How can a small protein grip a surface where methionine, proline, valine and aromatic side chains lie among arginines and exposed backbone groups? It has to cover the nonpolar parts without stripping polar groups of water and leaving them unpaired. That is the problem posed by this site on a metallophosphoesterase family protein from Corynebacterium.

Target sequence: MSDLHLGHRLVSELRGFVSTDQHDAVILNNLREIPDRVRLVCLGDISVRRDDEALQRLGELKREKSFRMILVPGNHDRVHPMFGMDSVREWTPKYREVFDVISFDLQVRIGRWLVLLTHIPRAVGEFAVVDPHQTDKLARWAAREGFECTVHGHAHSDVAIRRENVNVCLKATGLRPVSPAALEEMVTKAVRLKH

Starting minibinder, 93 residues: MIKDPFSDDFLKKLGLTKSGNGYFIYYVYVSAVKEYLKYKKKVEEGKIKNKENLEKIKDKIFDEYFKVAEFSLGEESIKKKIKIFKKERKKIP

This is the structural model for those sequences.
Amino acid sequence: MSDLHLGHRLVSELRGFVSTDQHDAVILNNLREIPDRVRLVCLGDISVRRDDEALQRLGELKREKSFRMILVPGNHDRVHPMFGMDSVREWTPKYREVFDVISFDLQVRIGRWLVLLTHIPRAVGEFAVVDPHQTDKLARWAAREGFECTVHGHAHSDVAIRRENVNVCLKATGLRPVSPAALEEMVTKAVRLKH
Amino acid sequence: MIKDPFSDDFLKKLGLTKSGNGYFIYYVYVSAVKEYLKYKKKVEEGKIKNKENLEKIKDKIFDEYFKVAEFSLGEESIKKKIKIFKKERKKIP
């Protein structure tokens, strides 16, 4: 899953909610429907400027469901080096209370495919960037080459599959995490479209 | 101050891969260098009375920065790299 944007007014309105509270409640309830003790992989952007509130809510849910939580930080997560080392130092302990693992990308096998899990896709058309002056900084953290498929967030598109790319932004996945079986099916489809 | 921080050759010299975690660890190293050089400049300008030698201050800054990296990525992922960075920071006057 990716791009929760908990407490984000603009994204809540773009997703068709009357309030951020309604938006957040739907997302958190969808996470509660997941079986206990599941490994959740979040490909970044848990909030925009509301890290404390997002971490508190995700921490409560983690304790309730006994989730194993994995984060690939996004460009809006304050543990990301784009915010500078003072921010990383301040926020890393708070994030580590919720996330058992932090990695700035992950290499995994899904089915028979070598897959990259990352926040920012490589060369996915026009990125939805917050600040045009940060475009070079975003490119530095974009998906690296050498993988048969990239699973990513960031794009805020409702298109789930584009060539060898699988978009797991909540907008593309019906505000729900993608199951392992569904993810393998999406990755297989994406790899076949590349060829 | 730092030329081409993401070149494959330079990352390999530091024992890092061209990956998100490699870039993060490199960024931590660069940030520690910048903080040390900023402190050293203030000492040379007489703006700070230096009660400890600069080599000891450099070691404190680098240890503090790599402690943050250990919190982020986990202690085991950093342990081998600490030895490499101890060698590299000796090259900083």
């Amino acid at each position: 899953m990716s791009d929760l944007h908990l407490g984000h007014r603009l994204v809540s309105e773009l997703r068709g909610f009357v309030s951020t509270d309604q938006h957040d409640a739907v997302i958190l309830n969808n996470l509660r429907e997941i079986p206990d003790r599941v490994r959740l992989v979040c490909l970044g952007d848990i909030s925009v400027r509301r890290d404390d509130e997002a971490l508190q809510r995700l921490g409560e849910l983690k304790r309730e469901k006994s989730f194993r939580m994995i984060l690939v930080p996004g460009n809006h997560d304050r543990v990301h080096p784009m915010f500078g080392m003072d921010s990383v130092r301040e926020w890393t302990p708070k994030y580590r209370e919720v996330f058992d693992v932090i990695s700035f990308d992950l290499q995994v096998r899904i089915g028979r495919w070598l897959v990259l899990l990352t926040h920012i896709p490589r060369a996915v058309g026009e990125f939805a960037v917050v600040d045009p002056h940060q475009t070079d900084k975003l490119a530095r953290w974009a998906a690296r080459e050498g993988f048969e498929c990239t699973v990513h967030g960031h794009a805020h598109s409702d298109v789930a599959i584009r060539r060898e790319n699988v978009n797991v932004c909540l907008k593309a996945t019906g505000l729900r995490p993608v199951s392992p079986a569904a993810l393998e099916e999406m990755v297989t489809k994406a790899v076949r479209l590349k060829h | 101050m730092i030329k081409d921080p993401f070149s494959d050759d330079f990352l390999k010299k530091l024992g890092l891969t061209k990956s998100g975690n490699g870039y993060f660890i490199y960024y931590v190293y660069v940030s520690a260098v910048k903080e040390y050089l900023k402190y050293k400049k203030k000492v040379e300008e007489g703006k700070i009375k230096n009660k400890e030698n600069l080599e000891k201050i450099k070691d404190k800054i680098f240890d503090e920065y790599f402690k943050v990296a250990e919190f982020s990525l986990g202690e085991e992922s950093i342990k081998k790299k600490i030895k490499i960075f101890k060698k590299e920071r000796k090259k900083i006057p």

All structures and binding effects described here are computed predictions, not measurements. Each step alters the running best, initially the starting design. Substitutions always belong to the binder.

Step 1. What do Phe24Gln and Tyr27Trp in helix 2 do together with Glu64Thr in helix 3?

Result: Predicted binding is far weaker, and no reliable bound arrangement emerges. Phe24 originally rests against target Pro81, Val88 and Phe104, and Tyr27 against Pro81 and Met85, while Glu64 has no steady partner. Polar glutamine on that nonpolar patch is a plausible cause, but the substitutions are not separated.

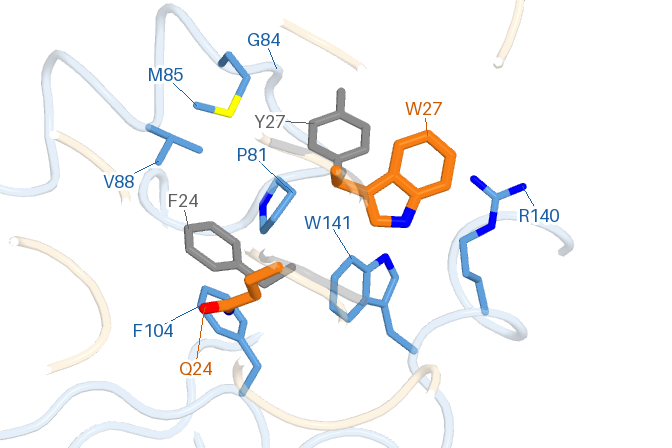
Phe24Gln and Tyr27Trp overlaid on the earlier pose near target Pro81, Met85 and Phe104, with old side chains gray, new ones orange and target residues blue. Dashes in these pictures mark polar contacts in a single prediction; the discussion ignores those that don't recur across predictions.

Step 2. How does Ser31Lys in helix 2 fare?

Result: It is predicted to be damaging. Lysine touches target Met85 as serine does, but the hydrogen bond from binder Gly20's backbone to target Asp105 disappears, as does some packing against target Val88 and Met85. The longer side chain may shift the binder.

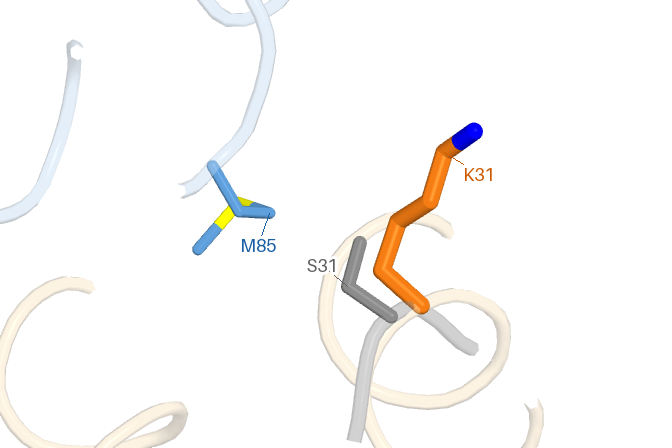
Ser31Lys beside target Met85.

Step 3. What follows from Ser19Arg, in the loop before helix 2?

Result: The variant is predicted to bind worse. Either residue contacts target Arg144, but arginine brings a like charge, which may repel it. The bond between binder Gly20 and target Asp105 is again lost.

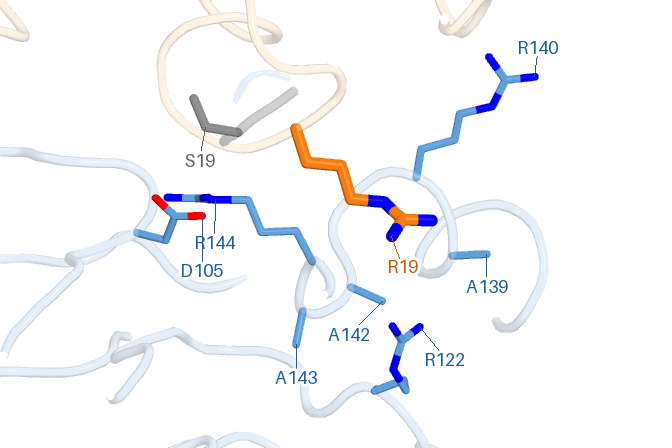
Ser19Arg near target Asp105, Arg140 and Arg144.

Step 4. What if Gly20Asp and Phe24Tyr in helix 2 accompany Leu73Met in helix 3?

Result: The predicted effect is strongly negative, with no dependable placement of the binder. Aspartate could repel target Asp105, tyrosine adds a hydroxyl to a nonpolar contact, and methionine replaces a leucine lying against target Phe104. Any of these could contribute.

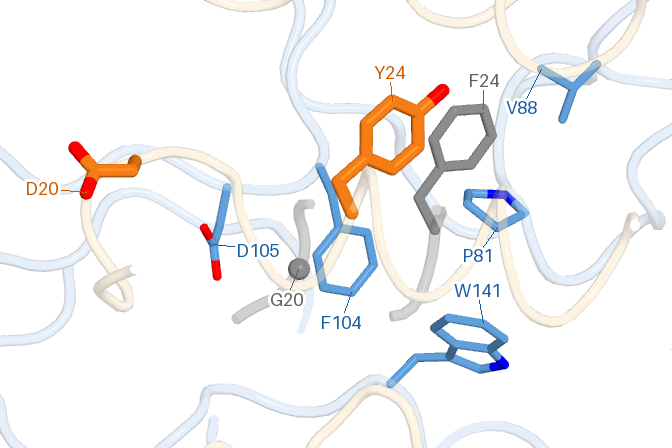
Phe24Tyr and Gly20Asp with target Pro81, Val88, Phe104 and Asp105.

Step 5. What is the effect of Glu64Asp?

Result: It is predicted to be tolerated, without gain, and is not kept. Neither acid holds a steady contact with the target, so the difference in length probably matters little.

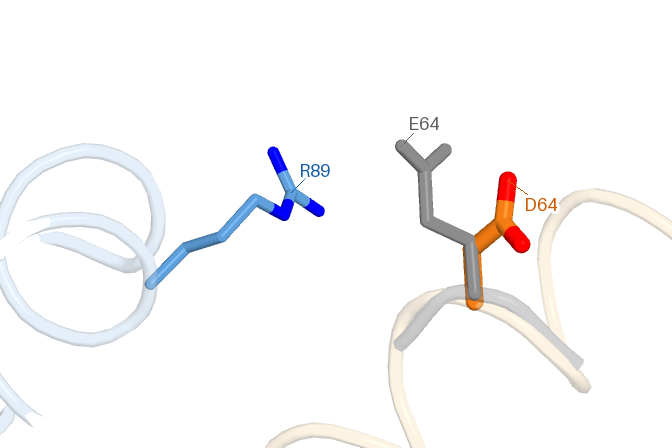
Glu64Asp near target Arg89.

Step 6. How do Val28Trp in helix 2 and Tyr65Leu and Leu73His in helix 3 act together?

Result: They are predicted to be severely damaging, and the binding geometry becomes uncertain. Val28 and Tyr65 originally meet target Met85, and Leu73 meets Phe104. Tryptophan may crowd the methionine, or histidine may be too polar for the phenylalanine.

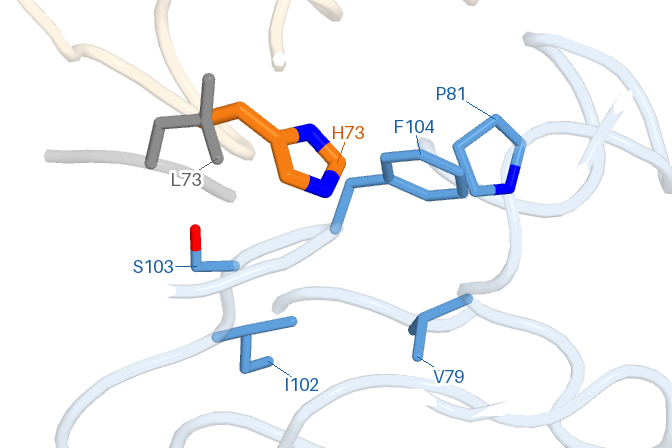
Leu73His near target Ile102 and Phe104.

Step 7. What does Ser19Gln do?

Result: Predicted binding is weaker. Glutamine keeps the contact with target Arg144, reaches Arg140 and hydrogen-bonds to the backbone of Ala142, yet binder Gly20 loses its bond to target Asp105. Since arginine also loses that bond, length may matter here beyond charge.

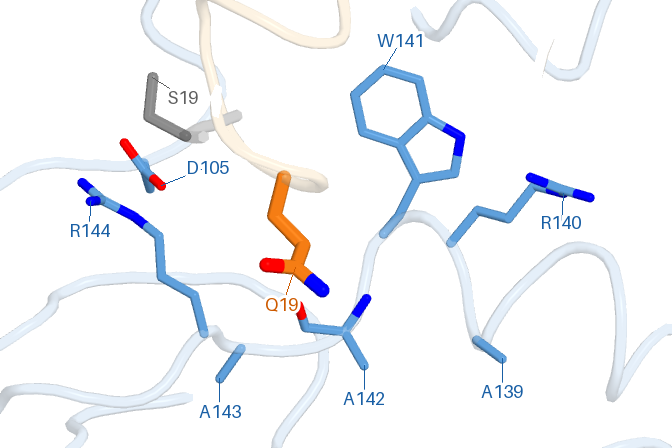
Ser19Gln with target Asp105, Arg140, Ala142 and Arg144.

Step 8. What happens with Tyr65Lys?

Result: This variant is predicted to bind far worse and has no well-defined bound position. Tyrosine offers target Met85 a broad ring, and a flexible, charged lysine probably covers it poorly.

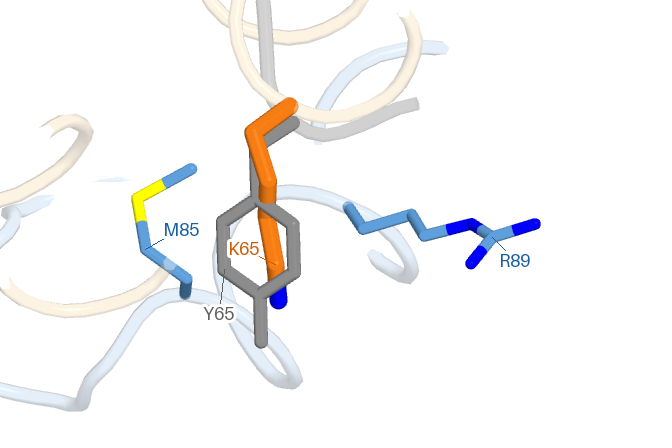
Tyr65Lys near target Met85 and Arg89.

Step 9. How does the design respond to Asn21Tyr in helix 2?

Result: The predicted effect is sharply negative, leaving no trustworthy model of the complex. Asparagine hydrogen-bonds to target Ser103 and the backbone of Phe104. A bulky tyrosine presumably cannot reproduce the small amide's geometry.

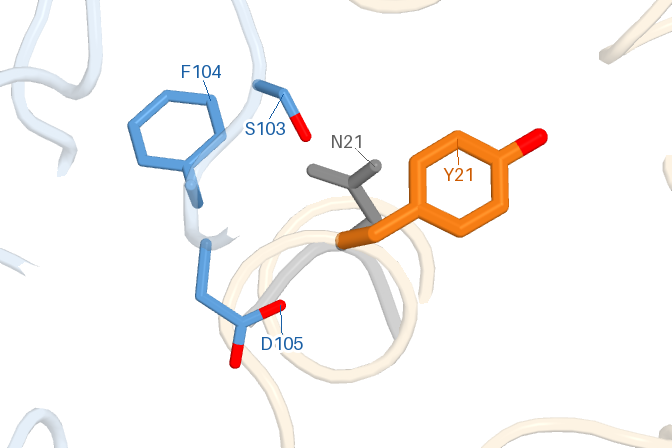
Asn21Tyr overlaid on the earlier pose beside target Ser103, Phe104 and Asp105.

Step 10. What comes of Phe71Leu in helix 3?

Result: It is predicted to be advantageous and enters the running best. Leucine retains the contact with target Thr92 and the backbone hydrogen bond to Arg96, and also nestles against Pro93 and Arg96. Its branched shape may fit this target helix better than a flat ring.

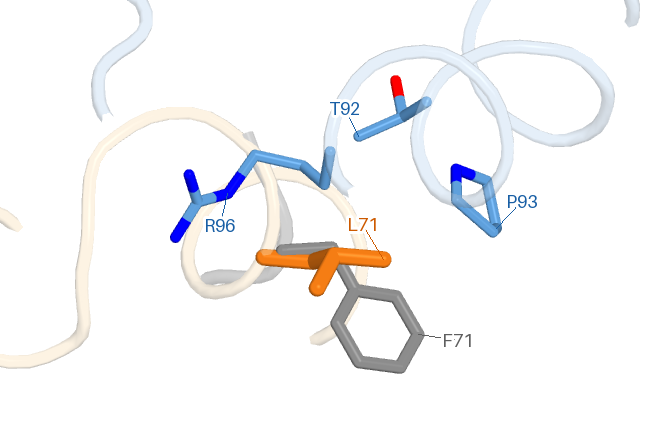
Phe71Leu against target Thr92, Pro93 and Arg96.

Step 11. What about Ser72Leu, at the neighboring position?

Result: Predicted binding is stronger, and the substitution is carried forward. Serine only grazes the target, whereas leucine settles against target Val79, Thr92, Ile102 and Phe104. The gain likely comes from burying a largely nonpolar patch that serine is too small to cover.

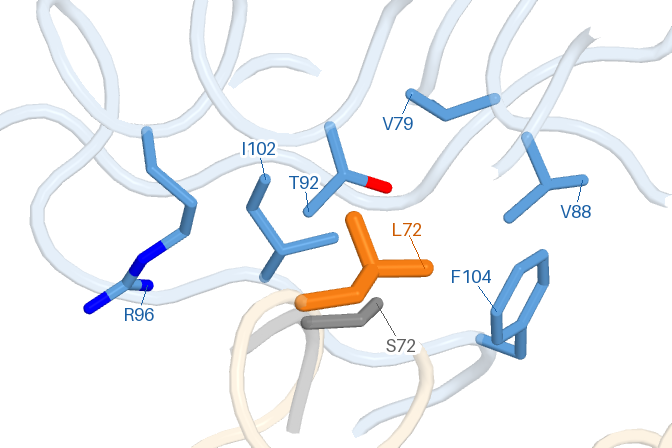
Ser72Leu among target Val79, Thr92, Ile102 and Phe104.

Step 12. What do Tyr23Lys and Tyr27Phe in helix 2 do alongside Tyr65His?

Result: The combination is predicted to bind better, and all three join the running best. Tyr23 lies against target Arg140 and Trp141; lysine keeps the Trp141 contact and hydrogen-bonds to the Arg140 backbone. Phe27 gives up tyrosine's hydrogen bond to the backbone of target Pro81 but touches Gly84 as well as Pro81 and Met85. His65 maintains contact with target Met85. No single substitution can be credited.

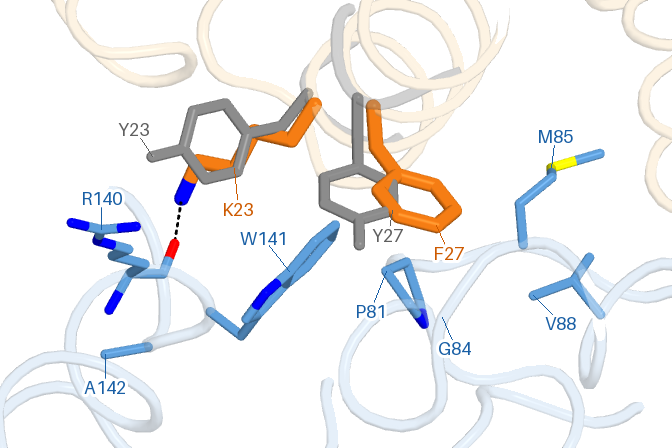
Tyr27Phe and Tyr23Lys with target Pro81, Gly84, Met85, Arg140 and Trp141.

Step 13. How do the loop substitutions Lys18Asp and Ser19Thr fare with Val68Thr in helix 3?

Result: Predicted binding is about the same, so the running best stands. Lys18 scarcely reaches target Arg144, while Asp18 hydrogen-bonds to it through its own backbone, and binder Asp4 gains a salt bridge to target Arg140. Both threonines preserve their predecessors' contacts. The new polar interactions may merely repay the cost of displacing water.

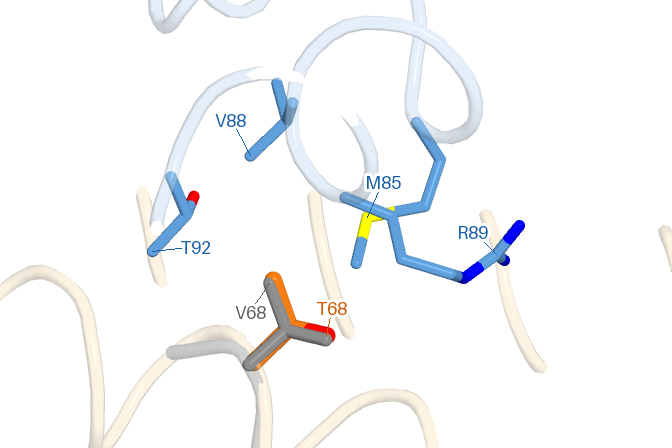
Val68Thr near target Met85, Val88 and Arg89.

Step 14. What follows from Phe6Tyr, in a loop, with Lys23Tyr and Leu72Tyr?

Result: The predicted effect is negative. Position 6 loses steady contact with target Arg140 and Trp141, and position 23 loses its hydrogen bond to the Arg140 backbone. Tyr72 adds contact with target Val88 and a bond to the Val79 backbone, but binder Leu73 leaves target Phe104. The losses seem to outweigh the gains, though individual shares are unknown.

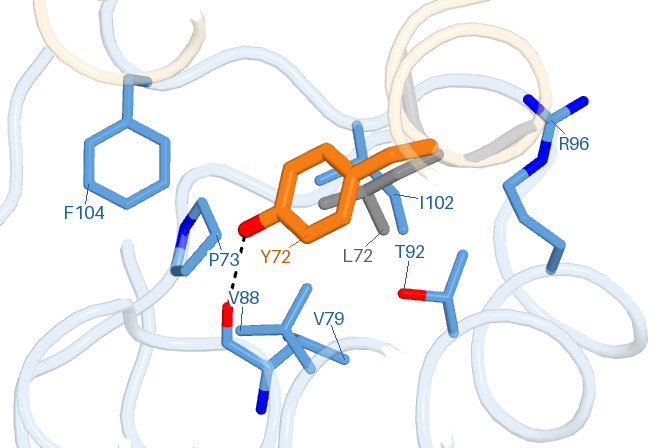
Leu72Tyr among target Val79, Val88, Ile102 and Phe104.

Step 15. What does Val68Thr do alone?

Result: It is predicted to be tolerated, with no clear benefit, and is not adopted. Threonine touches target Met85, Val88 and Arg89 just as valine does, and binder His65 gains a hydrogen bond to Arg89. The shared branched shape appears sufficient.

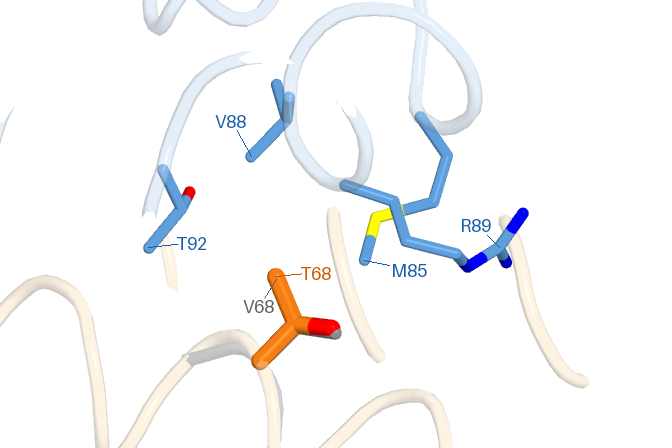
Val68Thr with target Met85, Val88, Arg89 and Thr92.

Step 16. What happens when Gly20Lys, Lys23Asn and Val28Thr are combined?

Result: Predicted binding is much weaker, and the binder cannot be placed with confidence. Lysine may not fit where glycine approaches target Asp105, asparagine may fall short of the Arg140 backbone, and threonine adds polarity beside Met85. The cause remains unresolved.

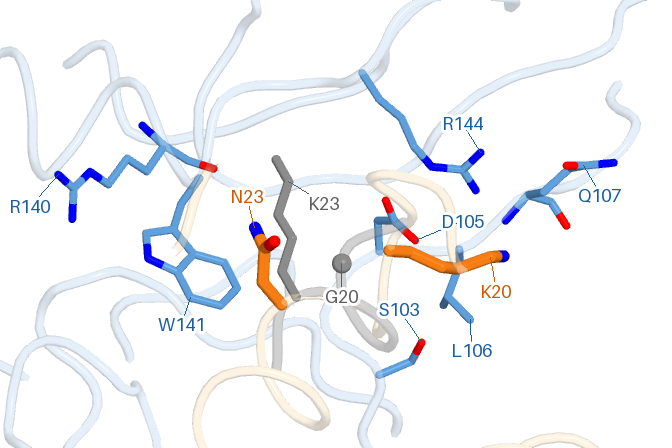
Gly20Lys and Lys23Asn overlaid on the earlier pose near target Asp105, Arg140 and Trp141.

Step 17. How does the loop substitution Asp4Glu fare?

Result: The predicted effect is roughly neutral, and aspartate stays. Neither residue engages the target steadily, so the extra reach apparently adds little.

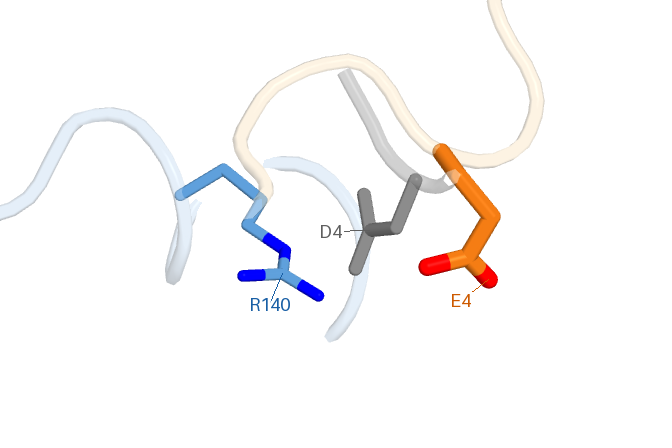
Asp4Glu near target Arg140.

Step 18. What is the joint effect of Gly20Asn, Glu64Asp and His65Leu?

Result: Predicted binding is essentially unchanged, and none is retained. Asn20 keeps the backbone bond to target Asp105 and adds hydrogen bonds to the backbones of Phe104 and Trp141, so glycine is not the only residue that fits. Leu65 still meets target Met85, while position 64 loses a marginal contact with Arg89. Binder Glu35 comes close to the like charge of target Asp86, possibly offsetting the new bonds.

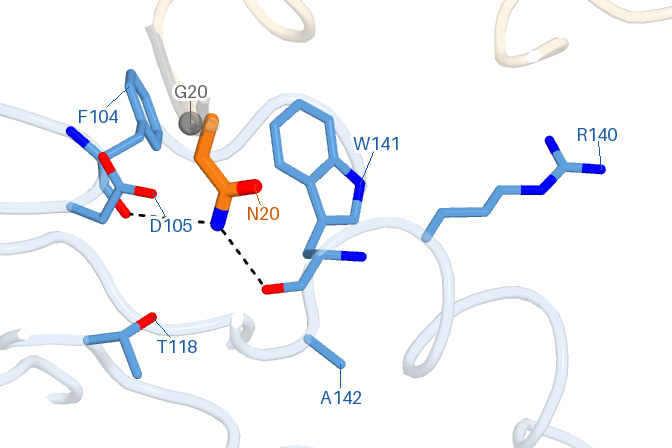
Gly20Asn beside target Phe104, Asp105 and Trp141.

The overall best is the design from step 12, which carries Tyr23Lys, Tyr27Phe, Tyr65His, Phe71Leu and Ser72Leu. It is predicted to bind far better than the start, with a confidently modelled interface.

Final sequence: MIKDPFSDDFLKKLGLTKSGNGKFIYFVYVSAVKEYLKYKKKVEEGKIKNKENLEKIKDKIFDEHFKVAELLLGEESIKKKIKIFKKERKKIP

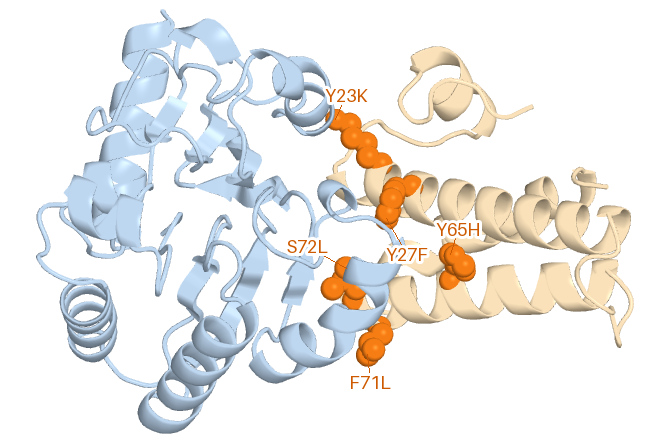
The final complex, with the target pale blue, the binder pale orange and side chains that differ from the start as orange spheres.

The predictions favor a binder that covers the target's nonpolar surface from helices 2 and 3. The clearest preferences are leucine at 71, against target Thr92, Pro93 and Arg96, and leucine at 72, against Val79, Thr92, Ile102 and Phe104. Binder Phe24 and Leu73 extend this cover, although neither is varied alone. Target Met85 is surrounded by binder Phe27, Val28, Ser31 and positions 65 and 68. Tyrosine, histidine or leucine can serve at 65, and valine or threonine at 68.

Among polar contacts, the predictions favor keeping binder Asn21 paired with target Ser103 and the Phe104 backbone, and the backbone at position 20 paired with target Asp105. A small serine or threonine suits position 19. The best model also links binder Lys23 to the backbone of target Arg140, and binder Glu35 to target Arg89 by a salt bridge, with binder Phe6 against target Arg140 and Trp141. The predictions disfavor long side chains at 19, tyrosine at 21, lysine at 31 or 65, and several changes that add contacts while disturbing established ones.